Side-chain swaps in a nanobody against an Hpt domain-containing protein

Target, the Hpt domain-containing protein of Pararhodobacter zhoushanensis: MIDWEHVNQLRTDVGDGFDDIVEVFLQEVSDRLARVDVDADLQTLAADLHFLKGAALNLGFQDFAERCARGEDSAMAGRRGEVTLSELIQSFEDTRAAFVSGLSRQAA

Starting nanobody, numbered sequentially along its chain: QVQLQESGGGLVQAGGSLRLSCAVSGISFSYLDMYWYRQAPGKQRELVAIILASGNTYYADSAKGRFTISRDNTKNTVYLQMDNLKPEDTAVYYCNARLDYDSYWGQGTQVTVSS

This is the structural model for those sequences.
């Protein structure tokens, strides 16, 4: 679900600014996800899913990023019906909750 | 193949300025998040600045107010403008590009600030 080794490396790299950077990355994912339109042209849909994949991996959100990658592949293949926005949103929300909970355990 | 090439380092007197460049090839630059790190002798590598693909920036406290990160997507290049340099800024500076789980590093460029 979450690559905690990557998250811990990010914390080491950034130091005291870690919480601020995490919020920037979370906001980037949330903003892009809110604008995904499964009825947009297929290039736009694929590009948004590609962006979400990359932004999610900044936080080590492996499972969410994989869902975005599969959606990107489906959009590129012309199969927009395989992209289920409600499942992407739910996956992000579940991952964010697990991430916040896991940060408390990692810091303890 | 992906290549990052830093340039612009050198020797400068305290109070001076340098502009570092990192040219990226072999990958779509517009999707990259670009990072600058530095490592002084005997110290751990530390983050200096980030510019995201969106254009949003972040600066470490040591860089805030003196350094500016920027990008030019038409030249596939990220820059670090360093002003009011201090001897404490002496380090090897590395650019780092991230896309998905992939991370690409340059070879580093030496910055030396004499008192």
């Amino acid at each position: 679900m979450i690559d905690w080794e990557h998250v811990n490396q990010l914390r080491t790299d950034v130091g005291d600014g870690f919480d601020d950077i995490v919020e920037v990355f979370l906001q980037e994912v949330s903003d892009r996800l809110a604008r995904v339109d499964v009825d947009a042209d297929l290039q736009t849909l694929a590009a948004d899913l590609h962006f979400l994949k990359g932004a999610a991996l900044n936080l080590g959100f492996q499972d969410f990023a994989e869902r975005c990658a599969r959606g990107e592949d489906s959009a590129m293949a012309g199969r927009r019906g395989e992209v289920t926005l409600s499942e992407l949103i739910q996956s992000f929300e579940d991952t964010r909750a697990a991430f916040v909970s896991g940060l408390s355990r990692q810091a303890a | 193949q992906v290549q990052l090439q830093e340039s612009g380092g050198g020797l400068v007197q305290a109070g001076g300025s340098l502009r570092l460049s990192c040219a990226v090839s072999g990958i779509s630059f517009s999707y990259l998040d670009m990072y600058w790190y530095r490592q002084a002798p005997g110290k751990q590598r530390e983050l200096v600045a980030i510019i995201l693909a969106s254009g949003n920036t972040y600066y470490a406290d040591s860089a805030k107010g003196r350094f500016t990160i920027s990008r030019d997507n038409t030249k596939n290049t990220v820059y670090l403008q360093m002003d009011n340099l201090k001897p404490e800024d002496t380090a090897v500076y590395y650019c780092n590009a991230r896309l998905d789980y992939d991370s690409y590093w340059g070879q580093g460029t030496q910055v030396t600030v004499s008192s």

All structures here are computed, and every gain, loss or lack of change is an estimate rather than a measurement.

1. Q: What does N56R do in the binder's CDR2? A: Predicted affinity rises sharply over the starting design. Asparagine hydrogen-bonds to target E28, whereas arginine forms salt bridges with target E28 and D31 and lies against V24, Q27 and E28. A long, positive side chain seems well suited to this acidic stretch of helix. Elsewhere, binder K64 gains a salt bridge to target D20. This mutant becomes the reference, the design that is carried forward for comparison.

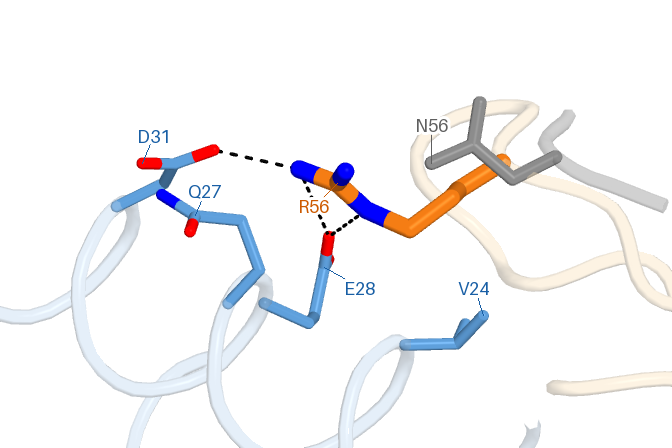
N56R beside target V24, Q27, E28 and D31, with the old side chain gray, the new one orange and target residues blue. Throughout, dashed lines are the polar contacts of just the one model drawn; the text goes by what most predictions agree on, which may be fewer bonds.

2. Q: How does M34I, in CDR1, compare? A: It is predicted to stabilize the complex. Neither side chain keeps a steady hold on the target, so any effect is probably indirect. Binder Y37 and R98 pick up polar contacts with target D13, and binder Y101 with target D3, while the K64 salt bridge is lost. The reference is now M34I/N56R.

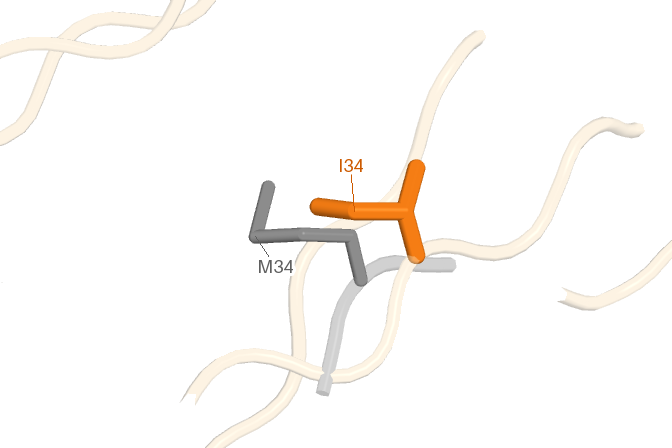
M34I, with no target residue near enough to draw.

3. Q: What happens with L52Y in CDR2? A: The swap is predicted to weaken binding greatly. Leucine rests against target F25 and E28, but the tyrosine mutant cannot be placed on the target reliably. The site may need leucine's particular shape, which a bulky ring would not match. The reference keeps L52.

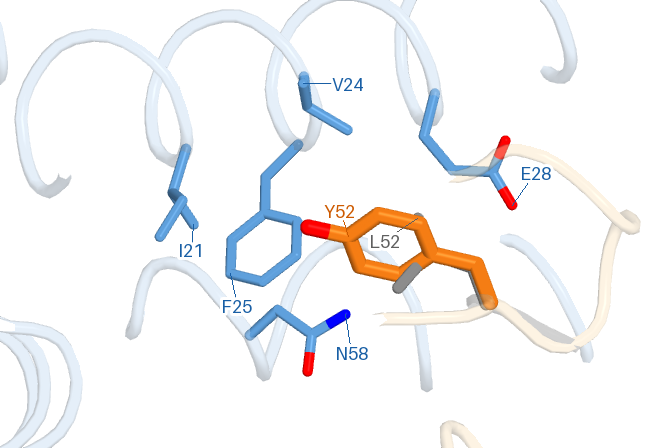
L52Y laid onto the reference pose, with target I21, V24, F25, E28 and N58.

4. Q: What is the effect of Y31D in the binder's CDR1? A: Predicted affinity stays about level. Tyrosine leans on target H50, which aspartate only grazes, suggesting that the aromatic ring is dispensable. The swap is not kept.

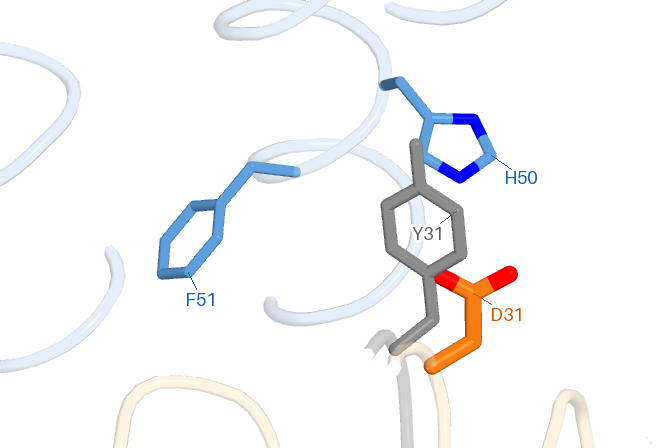
Y31D near target H50 and F51.

5. Q: How does the binder respond to L52E? A: This is predicted to destabilize the complex severely. No dependable pose emerges to replace leucine's packing on target F25 and E28. Glutamate would plausibly fit poorly, bringing a negative charge beside both a nonpolar ring and another acid. The reference stands.

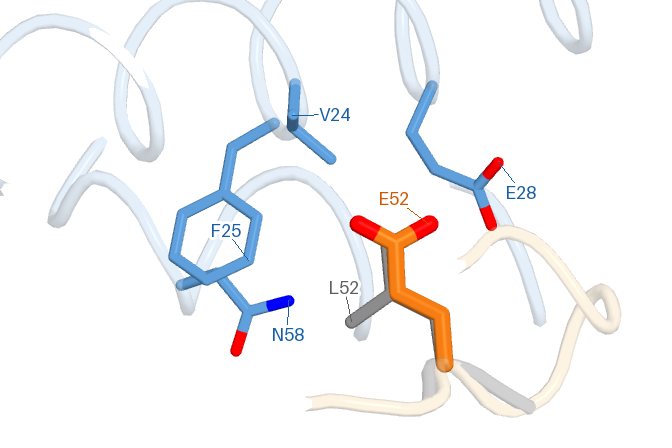
L52E laid onto the reference pose, with target V24, F25, E28 and N58.

6. Q: What does D100M do in CDR3? A: Binding is predicted to be essentially unchanged. Aspartate forms a salt bridge with target K53 and touches L57, while methionine lies against both. Its long, flexible chain may recover through nonpolar contact what it loses in charge pairing. D100 stays in the reference.

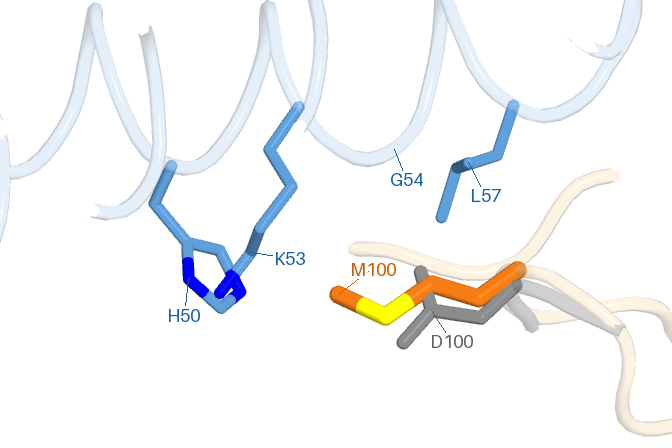
D100M with target H50, K53, G54 and L57.

7. Q: What follows from R98K, also in CDR3? A: There is little change in predicted affinity. Arginine makes a salt bridge with target D13, but lysine hardly reaches it, and binder Y37 loses its hydrogen bond to the D13 backbone. These two links appear to count for little. The reference keeps arginine.

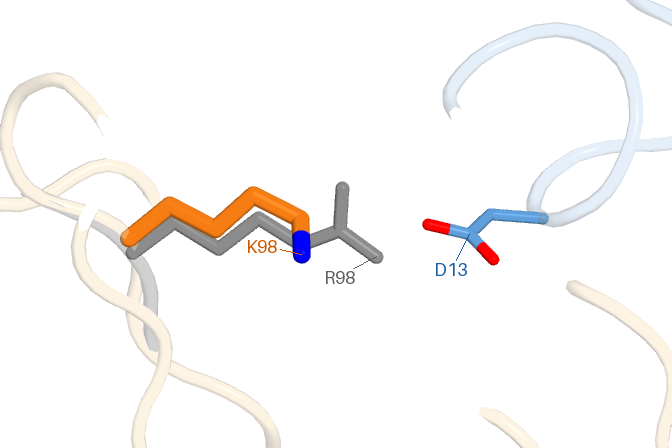
R98K next to target D13.

8. Q: What does R56N do now that the binder carries I34? A: Predicted affinity falls steeply. The salt bridges to target E28 and D31 and the packing along V24, Q27 and E28 give way to a hydrogen bond with E28. This mirrors the first mutant and supports the value of arginine with either residue at binder position 34. R56 is retained.

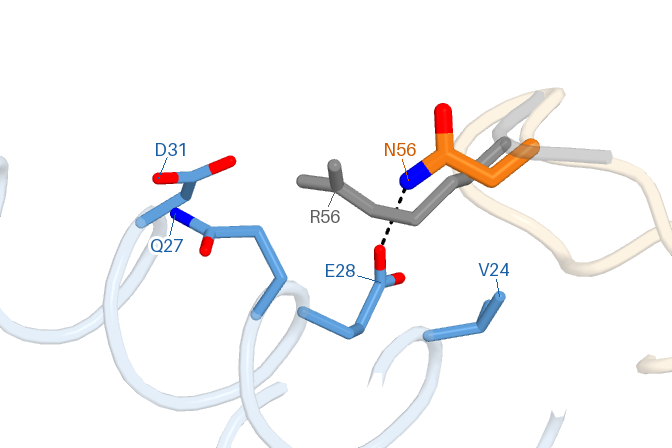
R56N beside target V24, Q27, E28 and D31.

9. Q: How does D100V fare in CDR3? A: It is predicted to weaken binding. Valine still touches target L57 but loses K53, which aspartate holds by charge and methionine by packing. Engaging that lysine in some way seems to matter, and a short, branched, uncharged side chain does not manage it. The reference is unchanged.

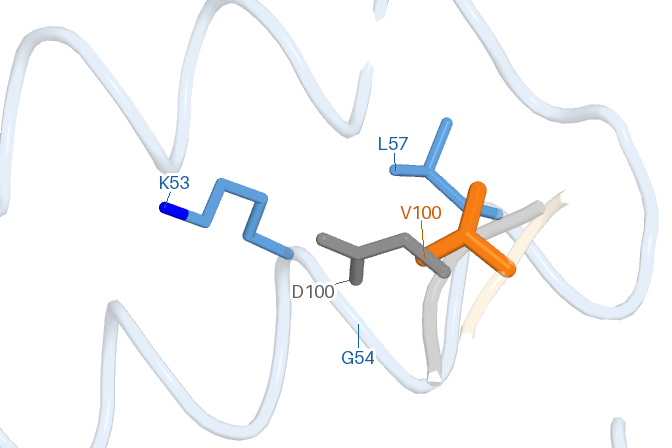
D100V with target K53, G54 and L57.

10. Q: What comes of Y31G in the binder's CDR1? A: The mutant is predicted to destabilize the complex. Tyrosine's contact with target H50 disappears, and glycine makes no lasting contact of its own. Since aspartate is tolerated with only a light touch, the cost may come from having no side chain at all, or from a floppier loop. Y31 stays.

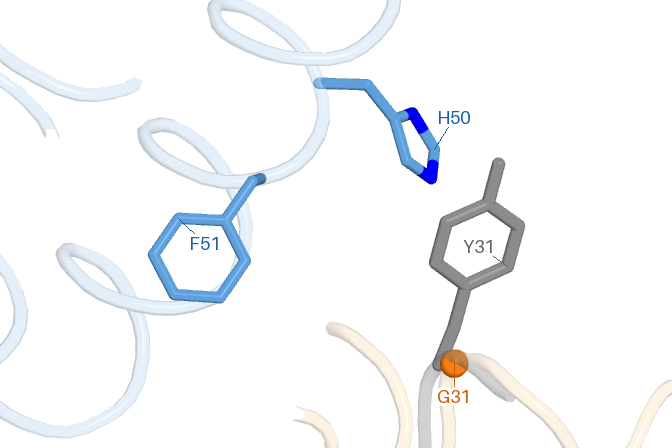
Y31G near target H50 and F51.

11. Q: What about L52A in CDR2? A: A large fall in affinity is predicted, and the mutant has no trustworthy pose. Alanine is nonpolar but probably too short to fill the space that leucine occupies against target F25 and E28. The swap is dropped.

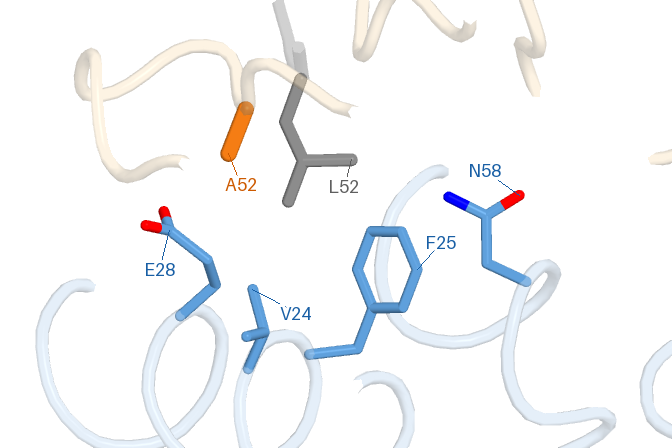
L52A laid onto the reference pose, with target V24, F25, E28 and N58.

12. Q: How does L52H compare with the reference? A: It is predicted to weaken binding by a wide margin. Its placement is uncertain, so no new contacts can be described. A flat, polar ring is presumably a poor substitute for leucine's nonpolar fork against target F25. Leucine remains.

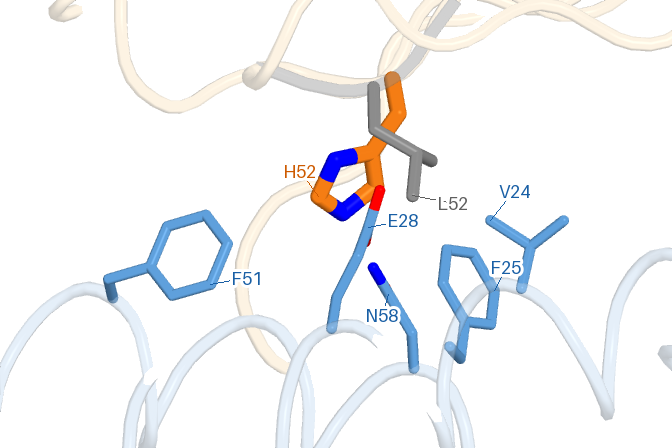
L52H laid onto the reference pose, with target V24, F25, E28, F51 and N58.

13. Q: What does Y58W do in the binder's CDR2? A: The swap is predicted to strengthen binding. Tyrosine covers target D20 and I21, and tryptophan extends that footprint to V14, G17 and V24. The larger ring likely buries more of this mostly nonpolar patch. Elsewhere, binder Y35 gains a hydrogen bond to target N58. At target D13, binder R45 takes over the salt bridge from R98, and binder Y37 trades its hydrogen bond for packing. M34I/N56R/Y58W becomes the reference.

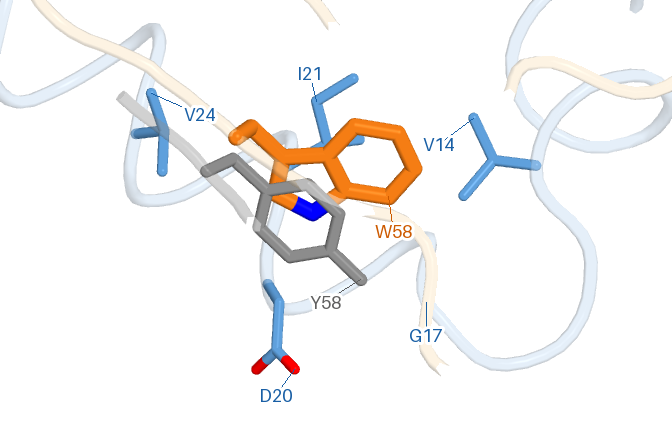
Y58W against target V14, G17, D20, I21 and V24.

14. Q: What is the result of S30G in CDR1? A: Predicted affinity holds roughly steady. Serine and glycine both just brush target F51, so there seems to be little to gain or lose in this exchange. The reference keeps S30.

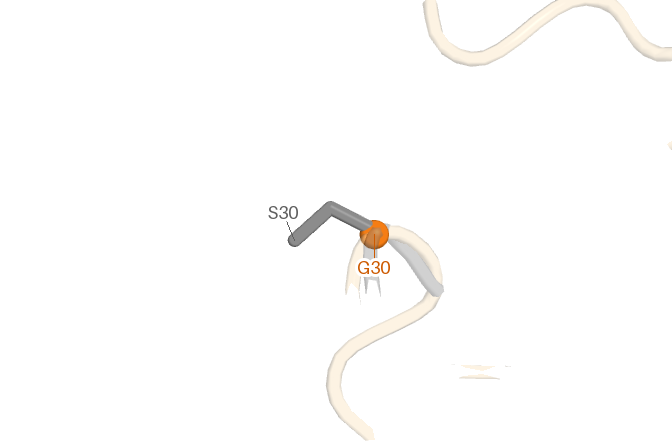
S30G, with no target residue close enough to be shown.

15. Q: What happens with L52I in CDR2? A: It is predicted to destabilize the complex strongly. Like leucine, isoleucine meets target F25 and E28, but neighboring binder I50 loses its contact with F25. Branching closer to the backbone may disturb the fit, although the contacts alone do not explain so large a loss. The reference stands.

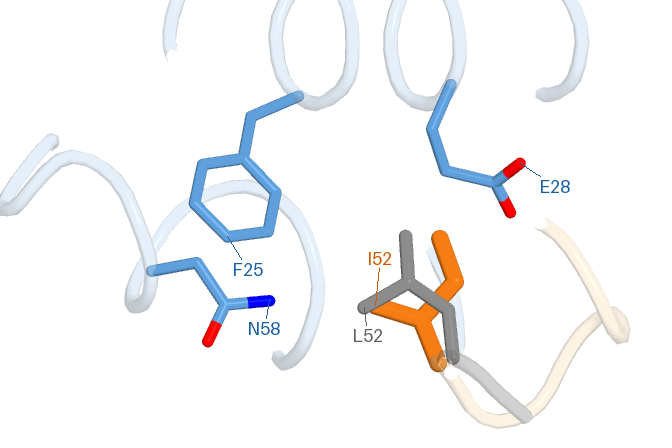
L52I with target F25, E28 and N58.

16. Q: How does Y35V, in CDR1, affect the complex? A: Predicted affinity falls a long way. Tyrosine's hydrogen bond to target N58 is gone, valine only skims target I21, and the binder shifts position. Binder L47 loses its backbone hydrogen bond and packing with target D13, and binder Y31 leaves target F51. New contacts, including binder R98 with target N58, apparently do not compensate. Tyrosine may help seat the whole binder, and the reference keeps it.

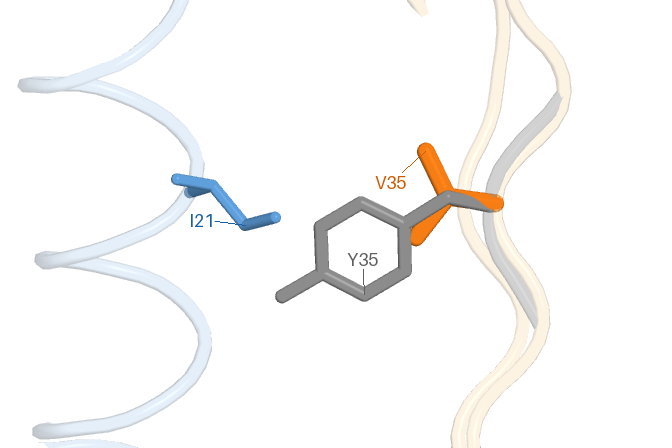
Y35V near target I21, with the old binder laid onto the new pose.

17. Q: What does L99S do in CDR3? A: The predicted effect on binding is about neutral. Leucine makes only glancing contact with target H50 and serine has no steady partner, so this side chain probably contributes little to the interface. The swap is not carried forward.

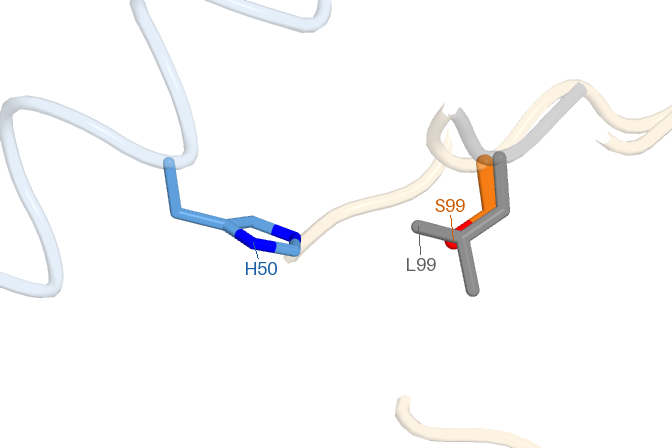
L99S near target H50.

18. Q: What is the effect of S54K in CDR2? A: Binding is predicted to weaken greatly. Serine hydrogen-bonds to target E28. Lysine gives up that bond and, though it touches target F51, brings its positive charge close to target R32. Repulsion and the lost bond are the likely causes. The reference keeps S54.

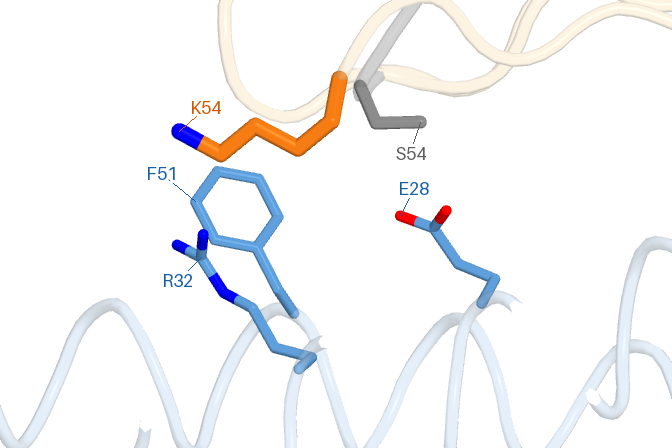
S54K with target E28, R32 and F51.

The best design overall is M34I/N56R/Y58W, with a confidently modelled interface and a predicted affinity far above that of the starting nanobody.

Final sequence: QVQLQESGGGLVQAGGSLRLSCAVSGISFSYLDIYWYRQAPGKQRELVAIILASGRTWYADSAKGRFTISRDNTKNTVYLQMDNLKPEDTAVYYCNARLDYDSYWGQGTQVTVSS

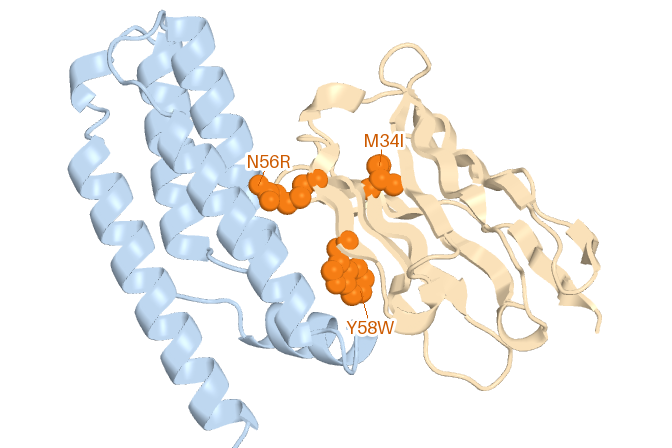
The whole final complex, with the target pale blue, the binder pale orange and the side chains that differ from the start as orange spheres.

For this target, the predictions favor an interface centered on CDR2. They call for a long, positive arginine at binder position 56 to pair with target E28 and D31, and a broad tryptophan at binder position 58 to cover target V14, G17, D20, I21 and V24. Binder position 52 needs leucine against target F25, since every replacement tried, even isoleucine, does much worse. Small, polar S54 on the binder suits target E28.

Outside CDR2, the predictions favor binder Y35 reaching target N58, and isoleucine at binder position 34, which seems to act indirectly. Binder position 100 does best with a side chain that engages target K53, by charge or by packing. Binder positions 30, 98 and 99 each tolerate the one swap tried, and position 31 accepts aspartate.

The binder changes to avoid are replacing L52, returning to asparagine at 56, placing lysine at 54 near target R32, using valine at 35 or 100, and using glycine at 31.